An aspartate near the N-terminus of the target, UPF0122 protein GX752_08210 from Clostridium sp., stood out in a largely helical site: four CDR2 residues of the starting nanobody converged on it. All structures were computed, as was each verdict on whether a swap strengthened, weakened or maintained binding; nothing was measured.

Target sequence: MEKTLKISLLMDLYGPLLTDKQRDVLDQYYNLDLSLSEIAENQKTSRQGVHDIVRRTYNNLIDYEDKLNLLEKLIKKEKVKKRLIKELTSKNYDLNNITKQINEL

Starting nanobody: QVQLQESGGGLVQAGGSLRLSCAASGTIFRIVAAGWYRQAPGKEREFVATITLYGRTIYADSVKGRFTISRDNAKNTVYLQMNSLKPEDTAVYYCAVRILLEPGLDYWGQGTQVTVSS

Backbone model:
């Protein structure tokens, strides 16, 4: 998974654990591709302060995911969905196999 | 095969409104990031707005307060409500989406013309 997409998904999943400033700074850095200097100007703060927020917030998101696995669970559910659709579009689908895949959700 | 159908463009007078739609088909996976970009003649394509999987929105400064991006997950459709349109909003508007588990690809629409007359 591309890093910018991964960070955007982690911000969606764990965003309630972040402050408004943390979310705004990360959106500017990862989603709008602004430099640390540009973000510092927008936030009326130092470049080092912005760098510290980006680094600390990124590490927090990784730590939350290591513990809670919400992104991993999202990806697994989408993979199971793909397999279910393939099975159901066949003419000779197996109900037992479909039930097993549903239980993996 | 993922397909995007854009609609809602057209000619409108300054101060008017348009609503653009971008419907994704040919995939069972969620749109995890969707955005609108625009390109005026002789200019580079510029970011307009994006919406994430769970509804976070990000806007270019030039459109904040006038444009609203939204999504309908049941229809796999993304919308751009454009209010208080100005002649400088005239451009071809492109929808772009990222689909979860589609490897490394942004999918782009063919574009829809928005023309704002003074």
């Amino acid at each position: 998974m591309e890093k910018t997409l991964k960070i955007s998904l982690l911000m969606d999943l764990y965003g309630p654990l972040l402050t408004d400033k943390q979310r705004d700074v990360l959106d500017q850095y990862y989603n709008l591709d602004l430099s640390l200097s540009e973000i510092a100007e927008n936030q009326k703060t130092s470049r080092q302060g912005v760098h510290d927020i980006v680094r600390r917030t990124y590490n927090n998101l990784i730590d939350y995911e290591d513990k809670l696995n919400l992104l991993e669970k999202l990806i697994k559910k989408e993979k199971v969905k793909k397999r279910l659709i393939k099975e159901l579009t066949s003419k000779n689908y197996d109900l037992n196999n479909i039930t097993k895949q549903i239980n993996e959700l | 095969q993922v397909q995007l159908q854009e609609s809602g463009g057209g000619l409108v007078q300054a101060g008017g409104s348009l609503r653009l739609s971008c419907a994704a088909s040919g995939t069972i996976f969620r749109i995890v990031a969707a955005g609108w970009y625009r390109q005026a003649p002789g200019k580079e394509r510029e970011f307009v707005a994006t919406i994430t999987l769970y509804g976070r929105t990000i806007y270019a400064d030039s459109v904040k307060g006038r444009f609203t991006i939204s999504r309908d997950n049941a229809k796999n459709t993304v919308y751009l409500q454009m209010n208080s349109l100005k002649p400088e909003d005239t451009a071809v508007y492109y929808c772009a989406v990222r689909i979860l588990l589609e490897p490394g690809l942004d999918y782009w629409g063919q574009g829809t013309q928005v023309t704002v007359s003074s």

Numbering is sequential along each chain. Binder T52, L53, Y54 and R56 surrounded that aspartate, target D12, while CDR1 and CDR3 reached the helix bearing target E78 and K82. Each step altered the current lead, initially the starting nanobody.

## Step 1: F29->I/I58->K

Binder F29 lay against target E78 and K82, and binder I58 against target D27, N31 and L32. The pair of swaps was expected to make little difference and was set aside. I29 made no lasting contact, while K58 hydrogen-bonded to the backbone of target N31, so losses and gains may have cancelled.

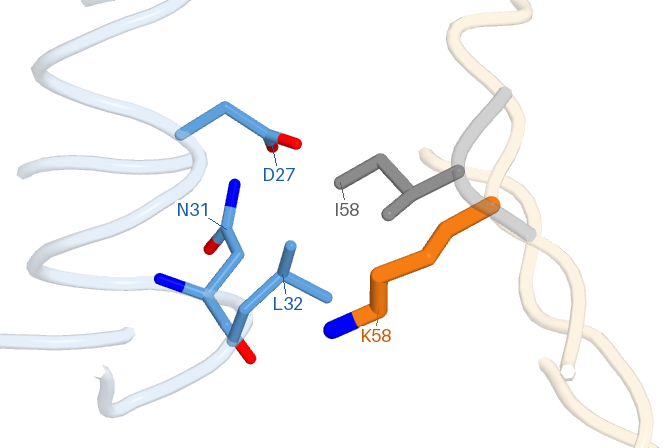
I58->K beside target D27, N31 and L32, with the old side chain gray, the new one orange and target residues blue. In every panel, a dashed line is a polar contact in that particular model; the text goes by what most predictions agree on, which may be fewer bonds.

## Step 2: R56->E/L101->F

Binder R56 formed salt bridges with target D12 and D27, touched M11 and hydrogen-bonded to the S8 backbone; binder L101 met target E78 and K79. These swaps were expected to hurt severely. No reliable pose emerged, but a glutamate facing two aspartates would probably be repelled. The phenylalanine's share was unknown.

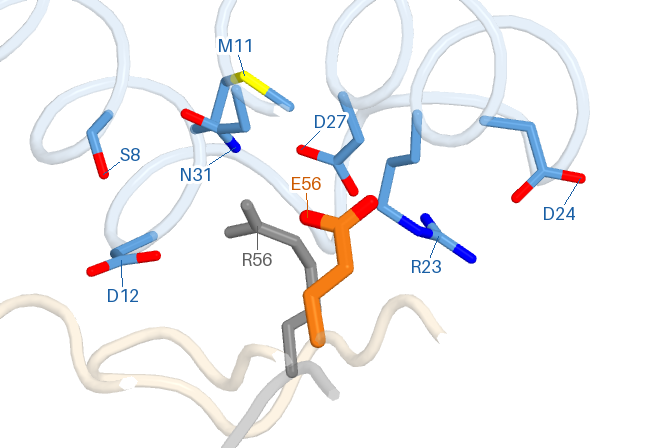
R56->E near target S8, M11, D12 and D27.

## Step 3: T52->S/L100->N

Binder T52 hydrogen-bonded to target D12, and L100 in CDR3 rested on target L74 and E78. Changing both was expected to hurt. The variant could not be placed confidently. Serine retains a hydroxyl, making the lost hydrophobic leucine a plausible but unproven cause.

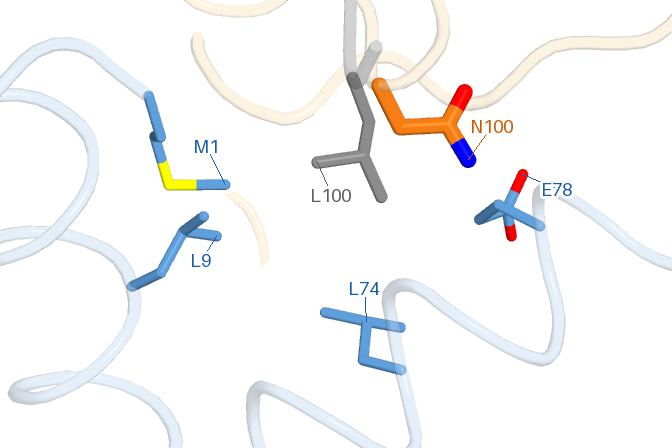
L100->N, overlaid on the earlier pose, near target L9, L74 and E78.

## Step 4: R56->S

This swap removed only the arginine bridging target D12 and D27. It was expected to hurt. Although the resulting pose was uncertain, a penalty with neutral serine suggested that arginine's charge and reach mattered in themselves.

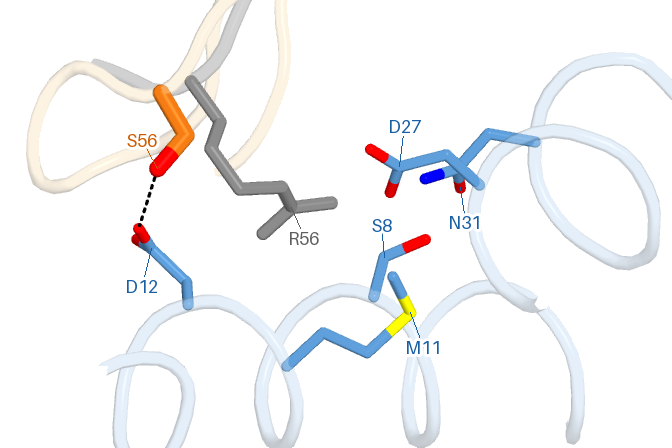
R56->S near target M11, D12 and D27.

## Step 5: L100->Y

Tyrosine replaced the leucine lying on target L74 and E78. The expectation was that this would hurt. No dependable pose was found; perhaps the space between the target helices suited a larger, rigid ring poorly.

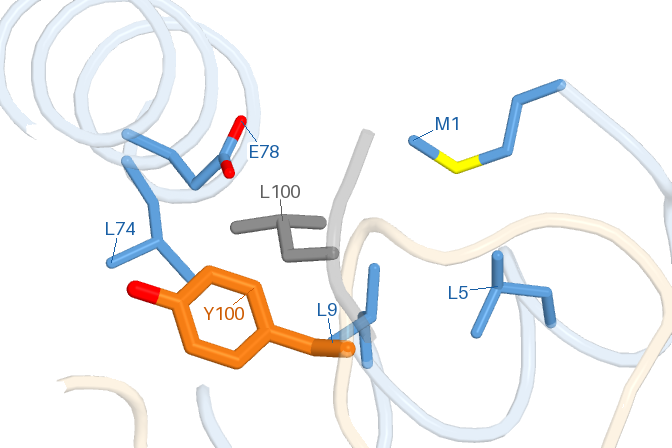
L100->Y among target L5, L9, L74 and E78.

## Step 6: I28->Y/L100->K

Binder I28 in CDR1 touched target K81 and I85, while binder L100 touched target L74 and E78. Together the swaps were expected to hurt badly, and the new contacts remained unresolved. Placing a charge beside target leucines could be costly, though the tyrosine may also have contributed.

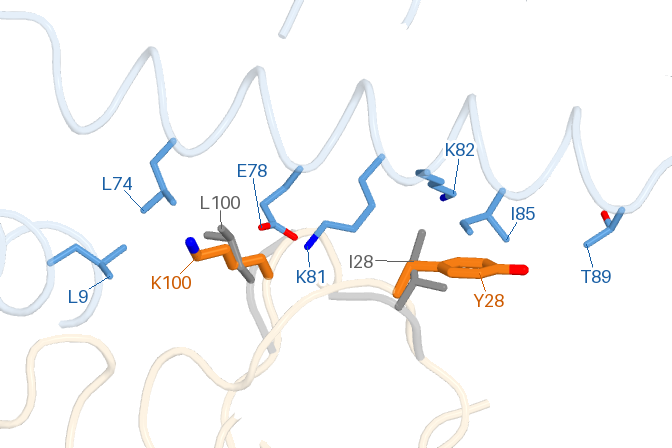
I28->Y/L100->K, overlaid on the earlier pose, near target L74, E78, K81 and I85.

## Step 7: L53->N/I58->T

Binder L53 leaned on target L9 and hydrogen-bonded through its backbone to D12; binder I58 covered target D27, N31 and L32. This combination was expected to hurt. Without a trustworthy pose, reduced hydrophobic contact with the two target leucines was only a likely explanation.

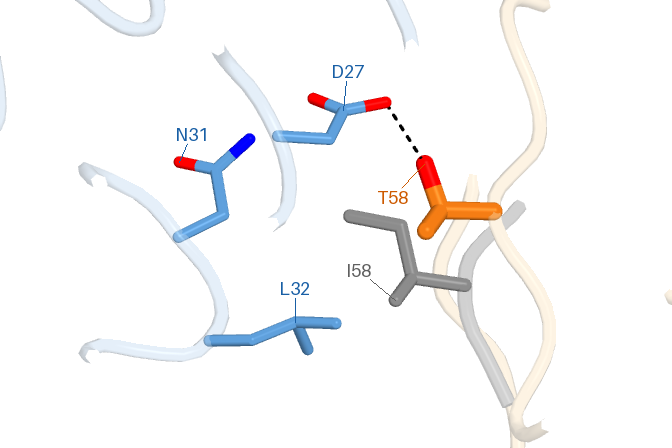
I58->T beside target D27, N31 and L32.

## Step 8: R30->Q/A33->N

In CDR1, R30 formed a salt bridge with target E78, whereas A33 had no stable partner. The swaps were expected to help, and the variant became the current lead. Q30 lay against target E78 and hydrogen-bonded to it through the binder backbone, N33 hydrogen-bonded to target S8, and binder L100 gained contact with target I75. These additions may have outweighed the lost salt bridge, but neither swap was tested alone.

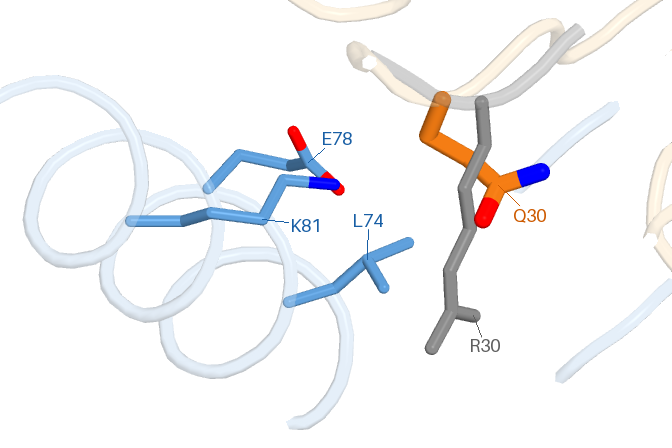
R30->Q near target L74, E78 and K81.

## Step 9: L100->P

Binder L100, now touching target L74, I75 and E78, became proline. This was expected to hurt greatly. The pose was unreliable, but proline presumably both removed the leucine's reach and constrained the CDR3 backbone.

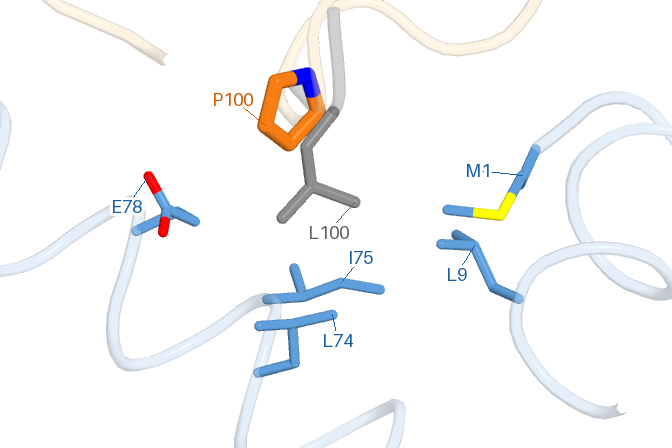
L100->P near target L74, I75 and E78.

## Step 10: L53->W/L101->V

Binder L53 contacted target L9 and D12, and binder L101 spanned target E78, K79 and K82. Replacing them was expected to hurt. W53 additionally reached target L74 and E78, but V101 lost target K79, and binder Q30 lost its backbone hydrogen bond to target E78. Crowding by tryptophan or the shorter valine could have been responsible.

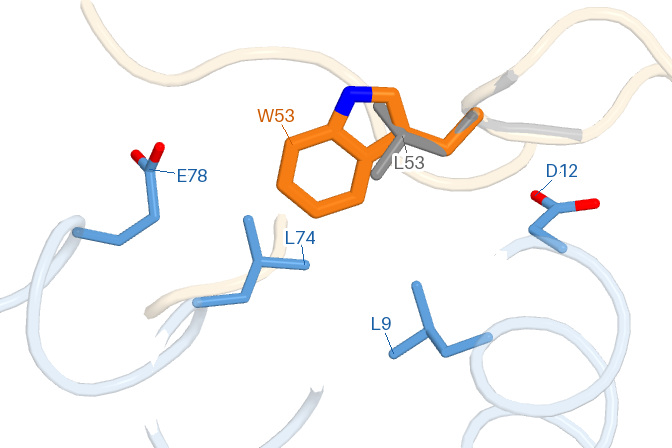
L53->W among target L9, D12, L74 and E78.

## Step 11: I58->H

In the current lead, I58 rested on target N31 and L32. Histidine was expected neither to help nor to hurt and was not kept. It hydrogen-bonded to target D27, a gain possibly offset by losses elsewhere, including the bond from binder N33 to target S8 and the contact of framework F47 with target L32.

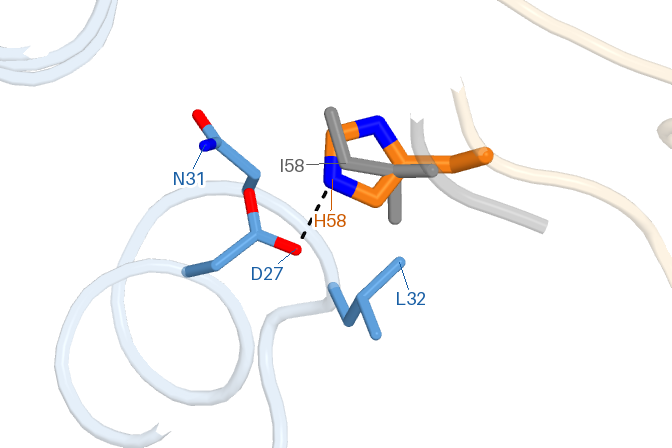
I58->H beside target D27, N31 and L32.

## Step 12: F29->Y/Q30->S

Binder F29 touched target K82, and binder Q30 engaged target E78. Predicted binding was essentially unchanged, so the current lead stood. Y29 touched both target residues, while S30 kept the backbone hydrogen bond and added another to target E78. The replacements apparently did much the same jobs.

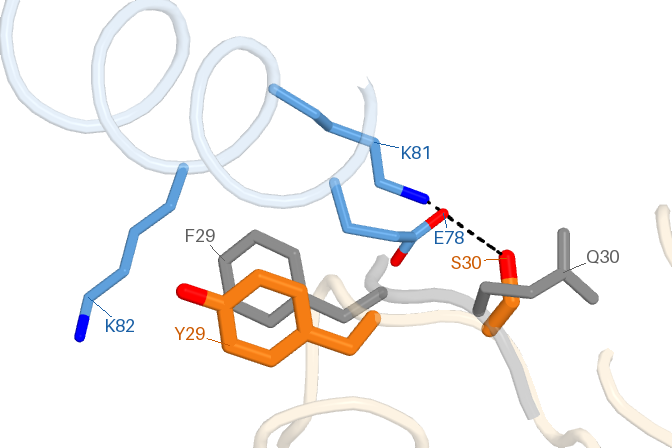
F29->Y/Q30->S near target E78, K81 and K82.

## Step 13: F29->D

Aspartate replaced the ring resting on target K82. The swap was expected to help and was carried forward. D29 preserved that contact and added a salt bridge to the lysine, suggesting that a complementary charge offered something phenylalanine, isoleucine and tyrosine could not.

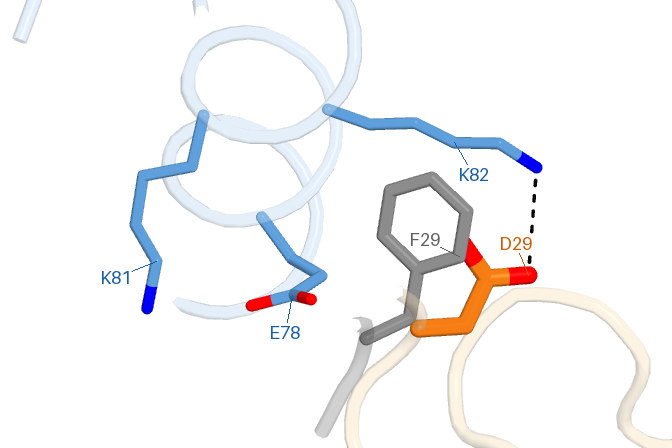
F29->D near target E78, K81 and K82.

## Step 14: L53->I/R98->T

Binder L53 engaged target L9 and D12, while R98 in CDR3 formed a salt bridge with target E2 and lay along L5. The double swap was expected to hurt. I53 touched only target L74, and T98 only target L5. Losing polar links to two target acids probably mattered, in unknown proportions.

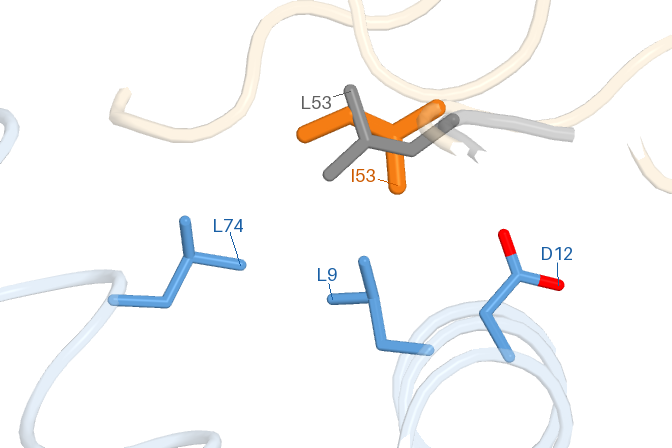
L53->I near target L9, D12 and L74.

## Step 15: V32->M/I58->F

Binder V32 sat on target L5 and L9, and binder I58 on target N31 and L32. Enlarging both was expected to hurt. Each kept its partners and F58 added target D27, but binder Q30 lost its backbone bond to target E78. The extra bulk may have shifted CDR1.

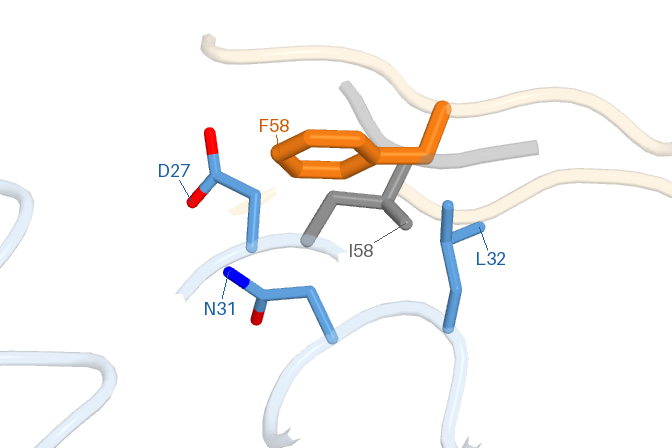
I58->F beside target D27, N31 and L32.

## Step 16: I58->S/Y59->R

Binder I58 contacted target N31 and L32, the latter only grazed by binder Y59. These swaps were expected to hurt. S58 hydrogen-bonded to target D27 and retained L32 but lost N31, while R59 found no consistent partner. The new bond perhaps failed to repay the reduced packing.

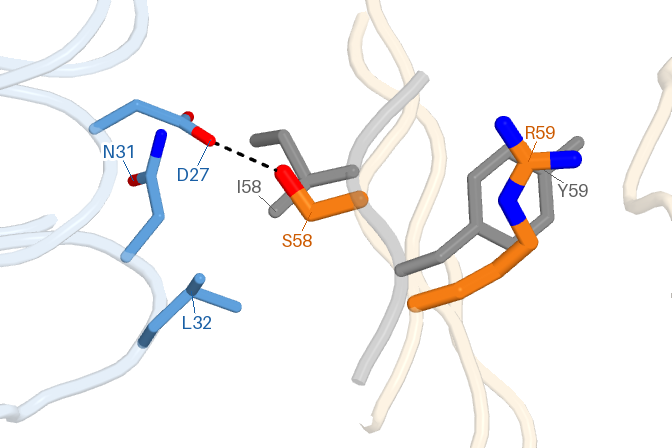
I58->S/Y59->R beside target D27, N31 and L32.

## Step 17: A34->M/P103->G

Binder A34 made no persistent target contact, and P103 in CDR3 touched target M1. The pair was expected to help, and both swaps were kept. G103 formed a backbone-to-backbone hydrogen bond with target E2, and binder R98 gained a hydrogen bond to target T4, although binder L53 left target L9. Glycine's flexibility and free amide may have let CDR3 fit the target's N-terminus. M34 still lacked a stable partner, so contacts could not explain any contribution it made.

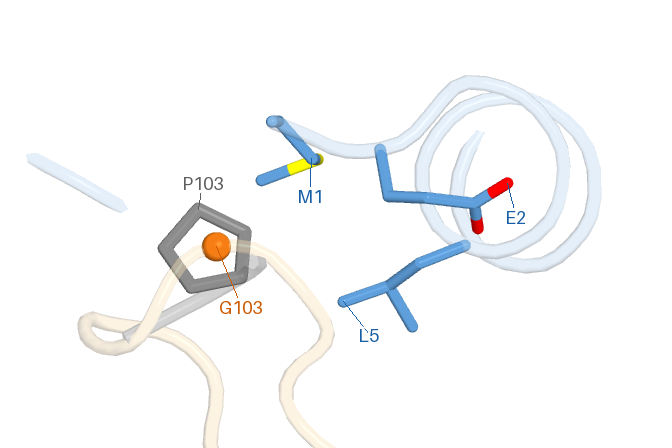
P103->G near target M1, E2 and L5.

## The resulting design

The best design carried F29->D/R30->Q/A33->N/A34->M/P103->G. Together these swaps were expected to help greatly relative to the start, though the interface was predicted with only moderate confidence.

Final sequence: QVQLQESGGGLVQAGGSLRLSCAASGTIDQIVNMGWYRQAPGKEREFVATITLYGRTIYADSVKGRFTISRDNAKNTVYLQMNSLKPEDTAVYYCAVRILLEGGLDYWGQGTQVTVSS

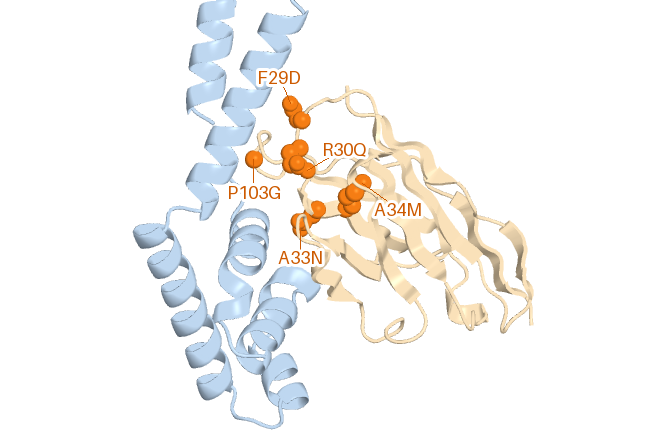
The final complex, with the target pale blue, the binder pale orange and side chains differing from the start as orange spheres.

The predictions favored a binder that met the target's charges with polar partners and its leucines with moderately sized aliphatic side chains. In CDR2, this meant hydrogen bonds to target D12 from T52 and the backbones of L53 and Y54, with R56 bridging target D12 and D27. In CDR1, it meant an acid at position 29 facing target K82, despite nearby target E78, and the Q30 and N33 pair bonding to target E78 and S8. In CDR3, L100 and L101 covered the target helix from L74 to K82, while R98 and G103, the latter introduced with M34, held target E2.

The clearest changes to avoid were replacements of binder R56 or L100, which were expected to hurt even singly. Every variant altering binder L53 also fared worse, though always alongside another swap. Binder position 58 tolerated histidine and, in a pair, lysine, but no replacement there brought a predicted gain, even when it added a hydrogen bond.